# Editing a nanobody against an Fe2OG dioxygenase domain

The target is an Fe2OG dioxygenase domain-containing protein from Boreoeutheria.

Target sequence: HRDVRQKVQLAIAQAFGISASSLYLTKPTFFSRINSTEARTAHDEYWHAHVDKVTYGSFDYTSLLYLSDYLDDFGGGRFVFMEEGANKTVEPRAGRVSFFTSGSENLHRVERVHWGTRYAVTIAFTCNPDHSIADPAFT

Starting nanobody, numbered sequentially along the chain: QVQLVESGGGLVQVGGSLRLSCVVSGSYFETAEIGWYRQAPGKRREMVADINLLDITNYAGSVKGRFTISRDNAKKTSYLQMNNVKPEDTGVYYCRLTFLNSYWGQGTQVTVSS

Backbone model:
């Protein structure tokens, strides 16, 4: 985890022209598992568009490490940036990483998973040291 | 101003080996996904292999076990080691760097002769 976090942190810093020392982990890194079971309530509707800063508060930069393969392990479930005029998609594949600013410029959604199971890890960063956390311990 | 230059293509006999190189100038090498693609005459360009910032690799089924992708961050170079080549491996091989956008090289010809 620490090596992955450090590599992603450096990539974000390079991509967005900021110092890596200005980025801090925020919120515990979390694992997601999404399968084809239909949501029974509105709260399970991950396929709705959202902005990570609005949803999570402390996020300034969001990254996703995908752990499963689009069309091999699951159907649907692509990551979609909602842009005016044209959406851009990221096809998950085990080991693929995507990252973006967490603000309203990156409204996004995950397509509904129609079969199989989609796995991913979210690693989020903040520029505000007051929202920082330490690296999690791994066994 | 990302530029990619492939080299190492040429004629190789069936069952032989060849190593392709892709030198990247400019930014993003260490943090981008680097891929190798190939295109045979009359066919669409297809993915062969890729490697990301975590050194996690992916291969097309047709080359798995025969080809190996790697990268050297100090030299800003990706390598595609092609072993046990087959006639169907003939084509133009392209290096691709993907960060936010994709950047492509001009390609290097590989011809497998029997």
């Amino acid at each position: 985890h620490r090596d992955v976090r450090q590599k992603v942190q450096l990539a974000i810093a390079q991509a967005f022209g900021i110092s890596a020392s200005s980025l801090y982990l925020t919120k515990p890194t979390f694992f997601s598992r999404i399968n084809s079971t239909e949501a029974r309530t509105a709260h399970d509707e991950y396929w709705h568009a959202h902005v990570d800063k609005v949803t999570y508060g402390s996020f300034d930069y969001t990254s996703l490490l995908y752990l499963s393969d689009y069309l091999d392990d699951f159907g649907g479930g692509r990551f979609v940036f909602m842009e005016e005029g044209a959406n851009k998609t990221v096809e998950p594949r085990a080991g693929r990483v995507s990252f973006f600013t967490s603000g309203s410029e990156n409204l996004h959604r995950v397509e509904r998973v129609h079969w199989g199971t989609r796995y991913a890890v979210t690693i989020a960063f903040t520029c505000n040291p007051d929202h920082s956390i330490a690296d999690p311990a791994f066994t | 101003q990302v530029q990619l230059v492939e080299s190492g293509g040429g004629l190789v006999q069936v069952g032989g080996s060849l190593r392709l190189s892709c030198v990247v100038s400019g930014s993003y090498f260490e943090t981008a996904e680097i891929g190798w693609y190939r295109q045979a005459p009359g066919k669409r360009r297809e993915m062969v292999a890729d490697i990301n910032l975590l050194d996690i690799t992916n291969y097309a089924g047709s080359v798995k076990g025969r080809f190996t992708i790697s990268r050297d961050n100090a030299k800003k170079t990706s390598y595609l080691q092609m072993n046990n080549v087959k006639p169907e491996d003939t084509g133009v091989y392209y290096c691709r760097l993907t960060f936010l956008n994709s950047y492509w090289g001009q390609g290097t010809q590989v011809t497998v002769s029997s």

All structures and binding outcomes here come from computed predictions, not measurements.

## 1. L54R

How does predicted binding shift, if at all, with the binder edit L54R?

Result: It shifts downward, so the starting design remains the running best. In the binder's CDR2 loop, L54 rests against the target's V4, K7 and V97. With arginine, the binder cannot be placed reliably. A positive charge probably sits poorly between valines and beside a lysine.

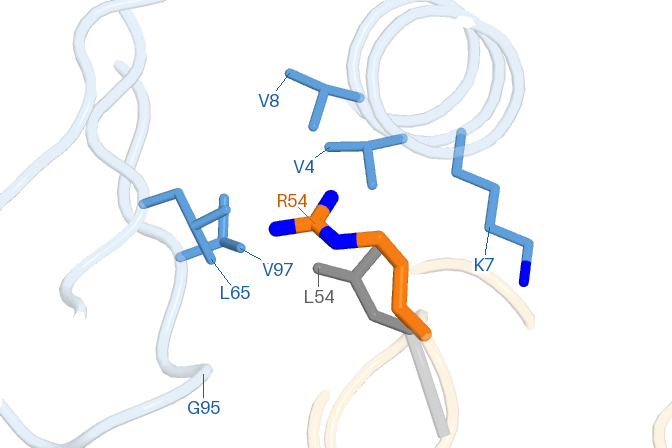
L54R laid onto the earlier pose near target V4, K7 and V97, with the old side chain gray, the new one orange and target residues blue. Here and below, any dashes link polar atoms that lie close in one sampled model; some don't hold up in repeat predictions, and the text doesn't count them.

## 2. D50V and L53F

Would the binder be expected to bind better or worse after D50V and L53F, both in CDR2?

Result: Worse, apparently, and neither edit is kept. Binder D50 forms a salt bridge with target R93, while L53 touches target V97. Valine cannot make that bridge, but with two edits and an uncertain pose, this variant alone cannot show which is responsible.

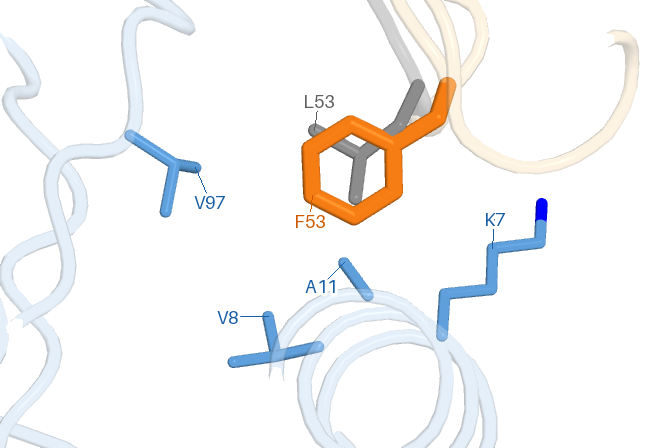
L53F with target K7, V8, A11 and V97.

## 3. L53Y

Does L53Y make the modelled binder–target association less stable?

Result: Yes, it becomes less stable, and leucine stays. Binder L53 meets the nonpolar target V97, whereas the tyrosine variant has no dependable pose. Burying a hydroxyl without a hydrogen-bond partner could be the cost.

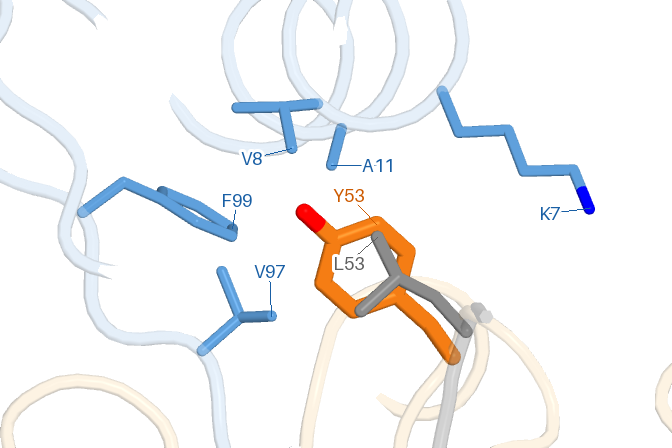
L53Y with target K7, V8, A11, V97 and F99.

## 4. L54F

Should L54F be considered a predicted gain-of-binding variant?

Result: No, it is about neutral and is not carried forward. The binder's phenylalanine touches target V4, K7 and V97, just as leucine does. The site seems to accept another large hydrophobic side chain without rewarding the extra bulk.

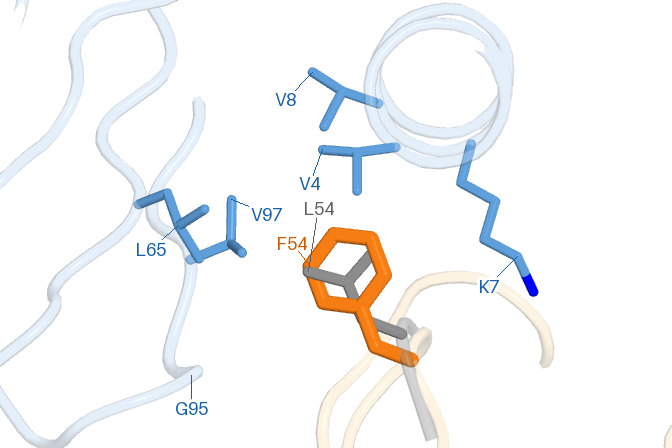
L54F with target V4, K7, V8 and V97.

## 5. D55N

Where does D55N stand relative to the running best in predicted binding?

Result: Roughly level, so the running best is unchanged. Neither aspartate nor asparagine at this CDR2 position makes lasting contact with the target, which may be why removing the charge matters little.

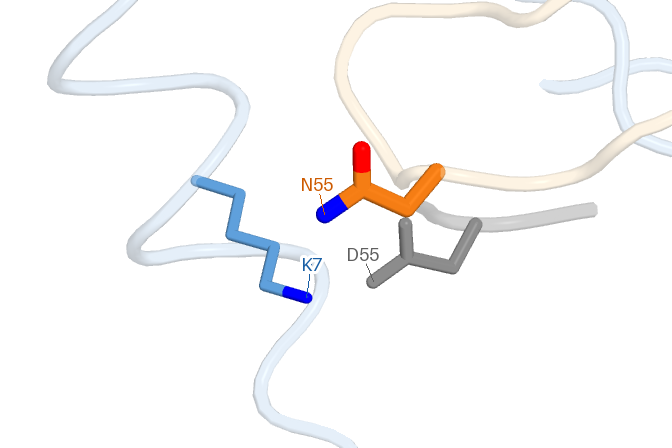
D55N with target K7.

## 6. E33D and I56R

Which way, if any, does predicted binding move with E33D and I56R?

Result: Downward, and both edits are dropped. Binder E33, in CDR1, forms salt bridges with target R93 and R96, and I56, in CDR2, lies against target G95. The variant's pose is unresolved. Aspartate may be too short to reach the arginines, or the new arginine may be repelled by them; the effects cannot be separated.

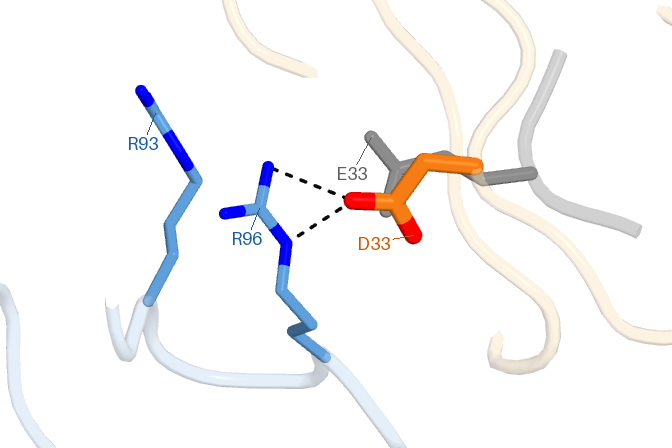
E33D with target R93 and R96.

## 7. L54K

Is the binder predicted to bind better or worse after L54K?

Result: Worse, so leucine remains. Its packing against target V4, K7 and V97 gives way to an uncertain pose. Lysine echoes arginine, strengthening the inference that this site favors a nonpolar side chain over a positive one.

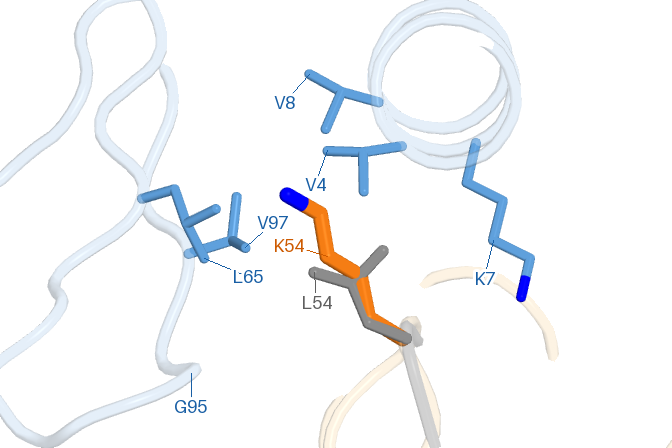
L54K laid onto the earlier pose near target V4, K7 and V97.

## 8. D50A and L54V

Do D50A and L54V together destabilize the predicted complex?

Result: Yes, and the pair is set aside. No reliable pose emerges. Alanine cannot keep binder D50's bridge to target R93, and valine has less reach than leucine toward target V4, K7 and V97. Either loss could matter.

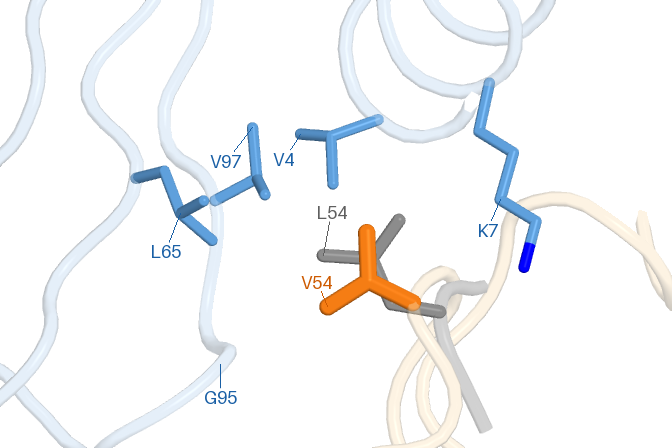
L54V with target V4, K7 and V97.

## 9. L53F

Does L53F on its own count as a predicted gain of binding?

Result: Yes, it gains binding and becomes the running best. Where binder L53 touches only target V97, phenylalanine also reaches K7, V8, A11 and F99, apparently filling a largely hydrophobic patch between helix and strand. Binder T31 also gains contact with target Q14, and D50 a salt bridge with target R96.

The contrast with tyrosine points to the hydroxyl as the liability. The setback in variant 2 now appears to come from D50V, alone or in combination.

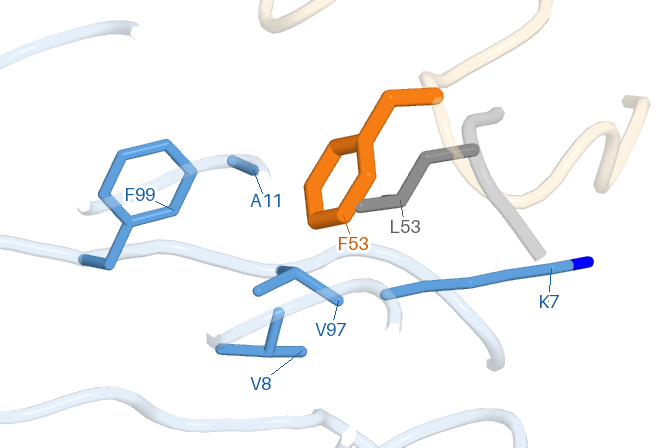
L53F with target K7, V8, A11, V97 and F99.

## 10. L54D and F99L

Where do the binder edits L54D and F99L leave predicted binding relative to the running best?

Result: Far behind, and neither is kept. In the running best, binder L54 touches target K7 and V97, while binder F99, in CDR3, meets target A15 and the target's own F99. The variant cannot be positioned with confidence. A charge against V97 is a plausible cost, but losing the aromatic ring may contribute.

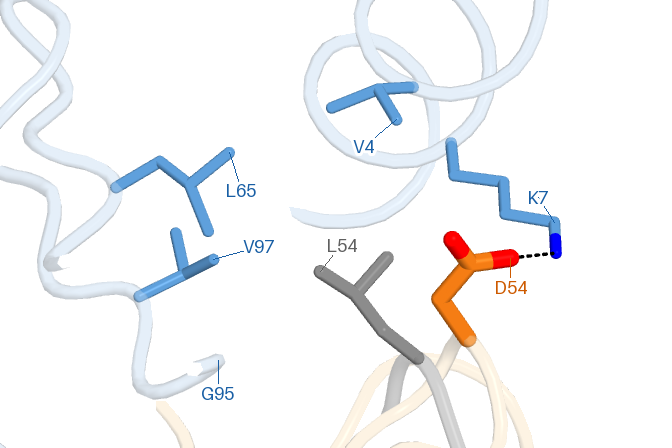
L54D with target V4, K7 and V97.

## 11. N52Y

What shift, if any, does N52Y bring in predicted binding?

Result: A large drop, so asparagine stays. Binder N52, in CDR2, hydrogen-bonds to the backbone of target G95. With tyrosine the pose becomes doubtful, perhaps because the ring cannot fit where a small amide approaches the backbone closely.

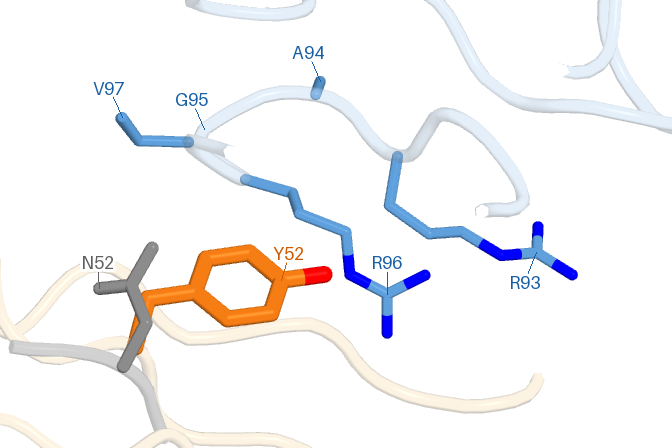
N52Y with target G95, R96 and V97.

## 12. F99R

Should we expect better or worse binding after the binder edit F99R?

Result: Better, and F99R joins the running best. The binder's phenylalanine lies against target A15 and F99. Arginine gives up A15, still leans on target F99 and adds a hydrogen bond to that residue's backbone. Its long stem and polar tip seem to suit a site offering both nonpolar surface and an accessible backbone.

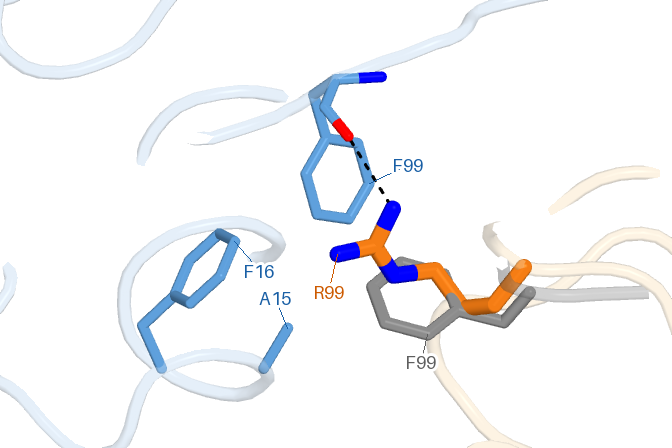
Binder F99R with target A15, F16 and F99.

## 13. N58W

Is the modelled association less stable with N58W?

Result: No, it becomes more stable, and the edit is carried forward. Binder N58, in CDR2, touches only target R93. Tryptophan spreads across target R93, G95 and R96 and hydrogen-bonds to the backbone of A94. A broad ring with a hydrogen-bond donor plausibly suits this turn and its flanking arginines.

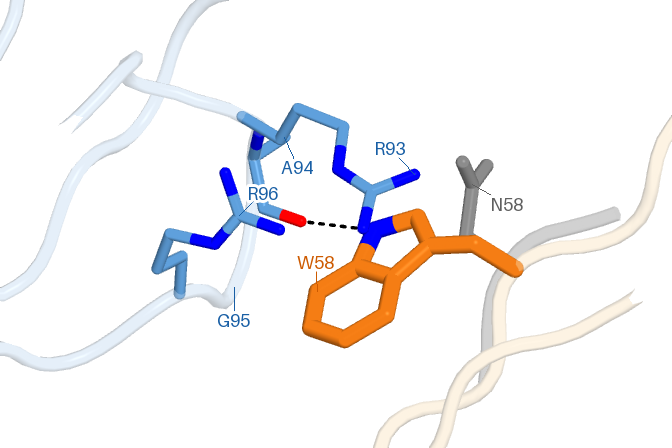
N58W with target R93, A94, G95 and R96.

## 14. N52Q

Would N52Q qualify as a gain-of-binding variant in the predictions?

Result: No, it loses a great deal and is discarded. Glutamine keeps the amide that binder N52 offers to the backbone of target G95, yet gives no trustworthy pose. Together with tyrosine, this suggests that length is critical: even one extra methylene appears too much.

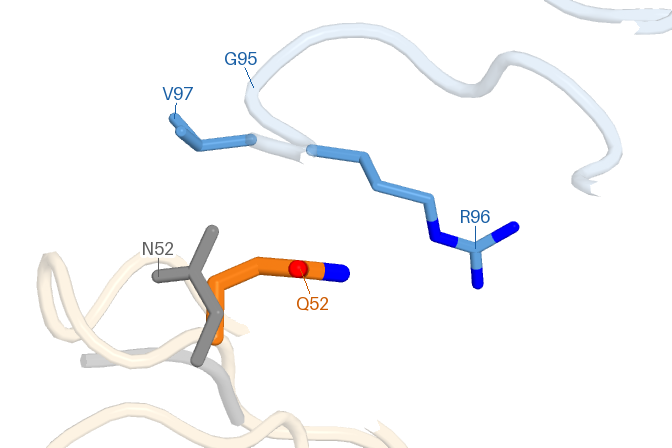
N52Q with target G95, R96 and V97.

## 15. L54F and L100F

How does a variant with L54F and L100F compare with the running best in predicted binding?

Result: It falls far behind, and both leucines stay. Binder F54 adds target V4 and V8 to leucine's K7 and V97, while binder position 100, in CDR3, swaps target F81 for F16. Meanwhile, binder F53 loses target V8, and binder R99 loses both its packing and its hydrogen bond with target F99.

The larger rings may displace useful neighbors. L54F was neutral earlier, but before F53 was present, so L100F cannot take the blame alone.

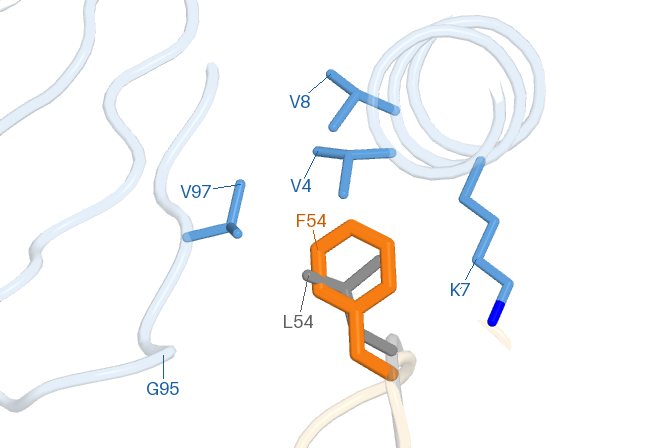
L54F with target V4, K7, V8 and V97.

## 16. T31V and D50A

How, if at all, do T31V and D50A shift predicted binding?

Result: Upward, and both are kept. In CDR1, binder V31 retains threonine's contacts with target A11 and Q14 and adds target F99; replacing a hydroxyl with a methyl may suit that nonpolar neighbor. Binder A50 gives up the salt bridge with target R93 and makes no persistent contact. Neither edit can be credited alone, but the bridge appears dispensable in this design.

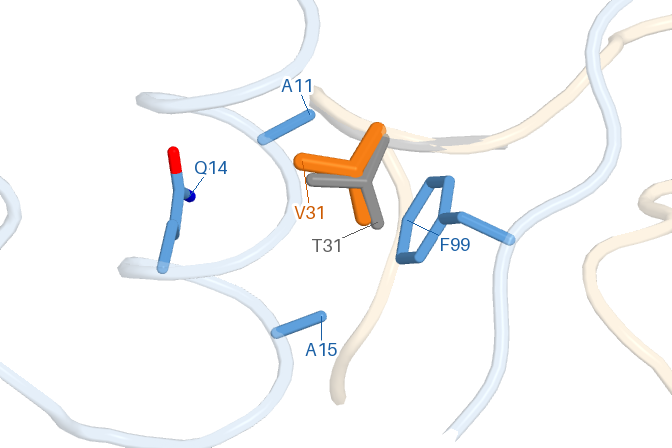
T31V with target A11, Q14, A15 and F99.

## What this target wants from a binder

The best design overall carries T31V, D50A, L53F, N58W and F99R. It is predicted to bind far better than the start, with a confidently modelled interface.

Final sequence: QVQLVESGGGLVQVGGSLRLSCVVSGSYFEVAEIGWYRQAPGKRREMVAAINFLDITWYAGSVKGRFTISRDNAKKTSYLQMNNVKPEDTGVYYCRLTRLNSYWGQGTQVTVSS

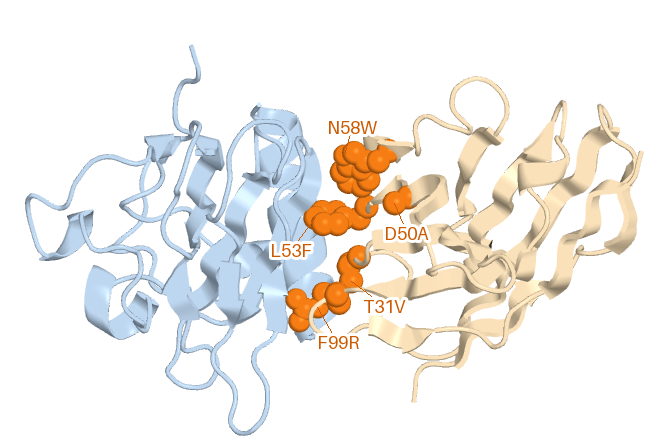
The final complex, with the target pale blue, the binder pale orange and side chains that differ from the start as orange spheres.

The predictions favor a hydrophobic center: binder F53 against target V8, A11, V97 and F99, flanked by nonpolar V31 and L54. Along the target's R93–R96 stretch, they favor a short amide at binder 52 and tryptophan at 58, both bonding to backbone. Binder E33 pairs with target R96, and I56 covers target G95, though neither was edited alone.

In CDR3, arginine is favored at binder 99 for combining packing with a backbone hydrogen bond. Binder L100 rests on target F81, and N101 hydrogen-bonds to target K88.

The predictions argue against positive charge at binder 54, tyrosine at 53, longer side chains at 52, and enlarging 54 and 100 together. Edits that fare badly only in pairs need cautious reading, since L53F and D50A each appear in a losing pair and in the best design.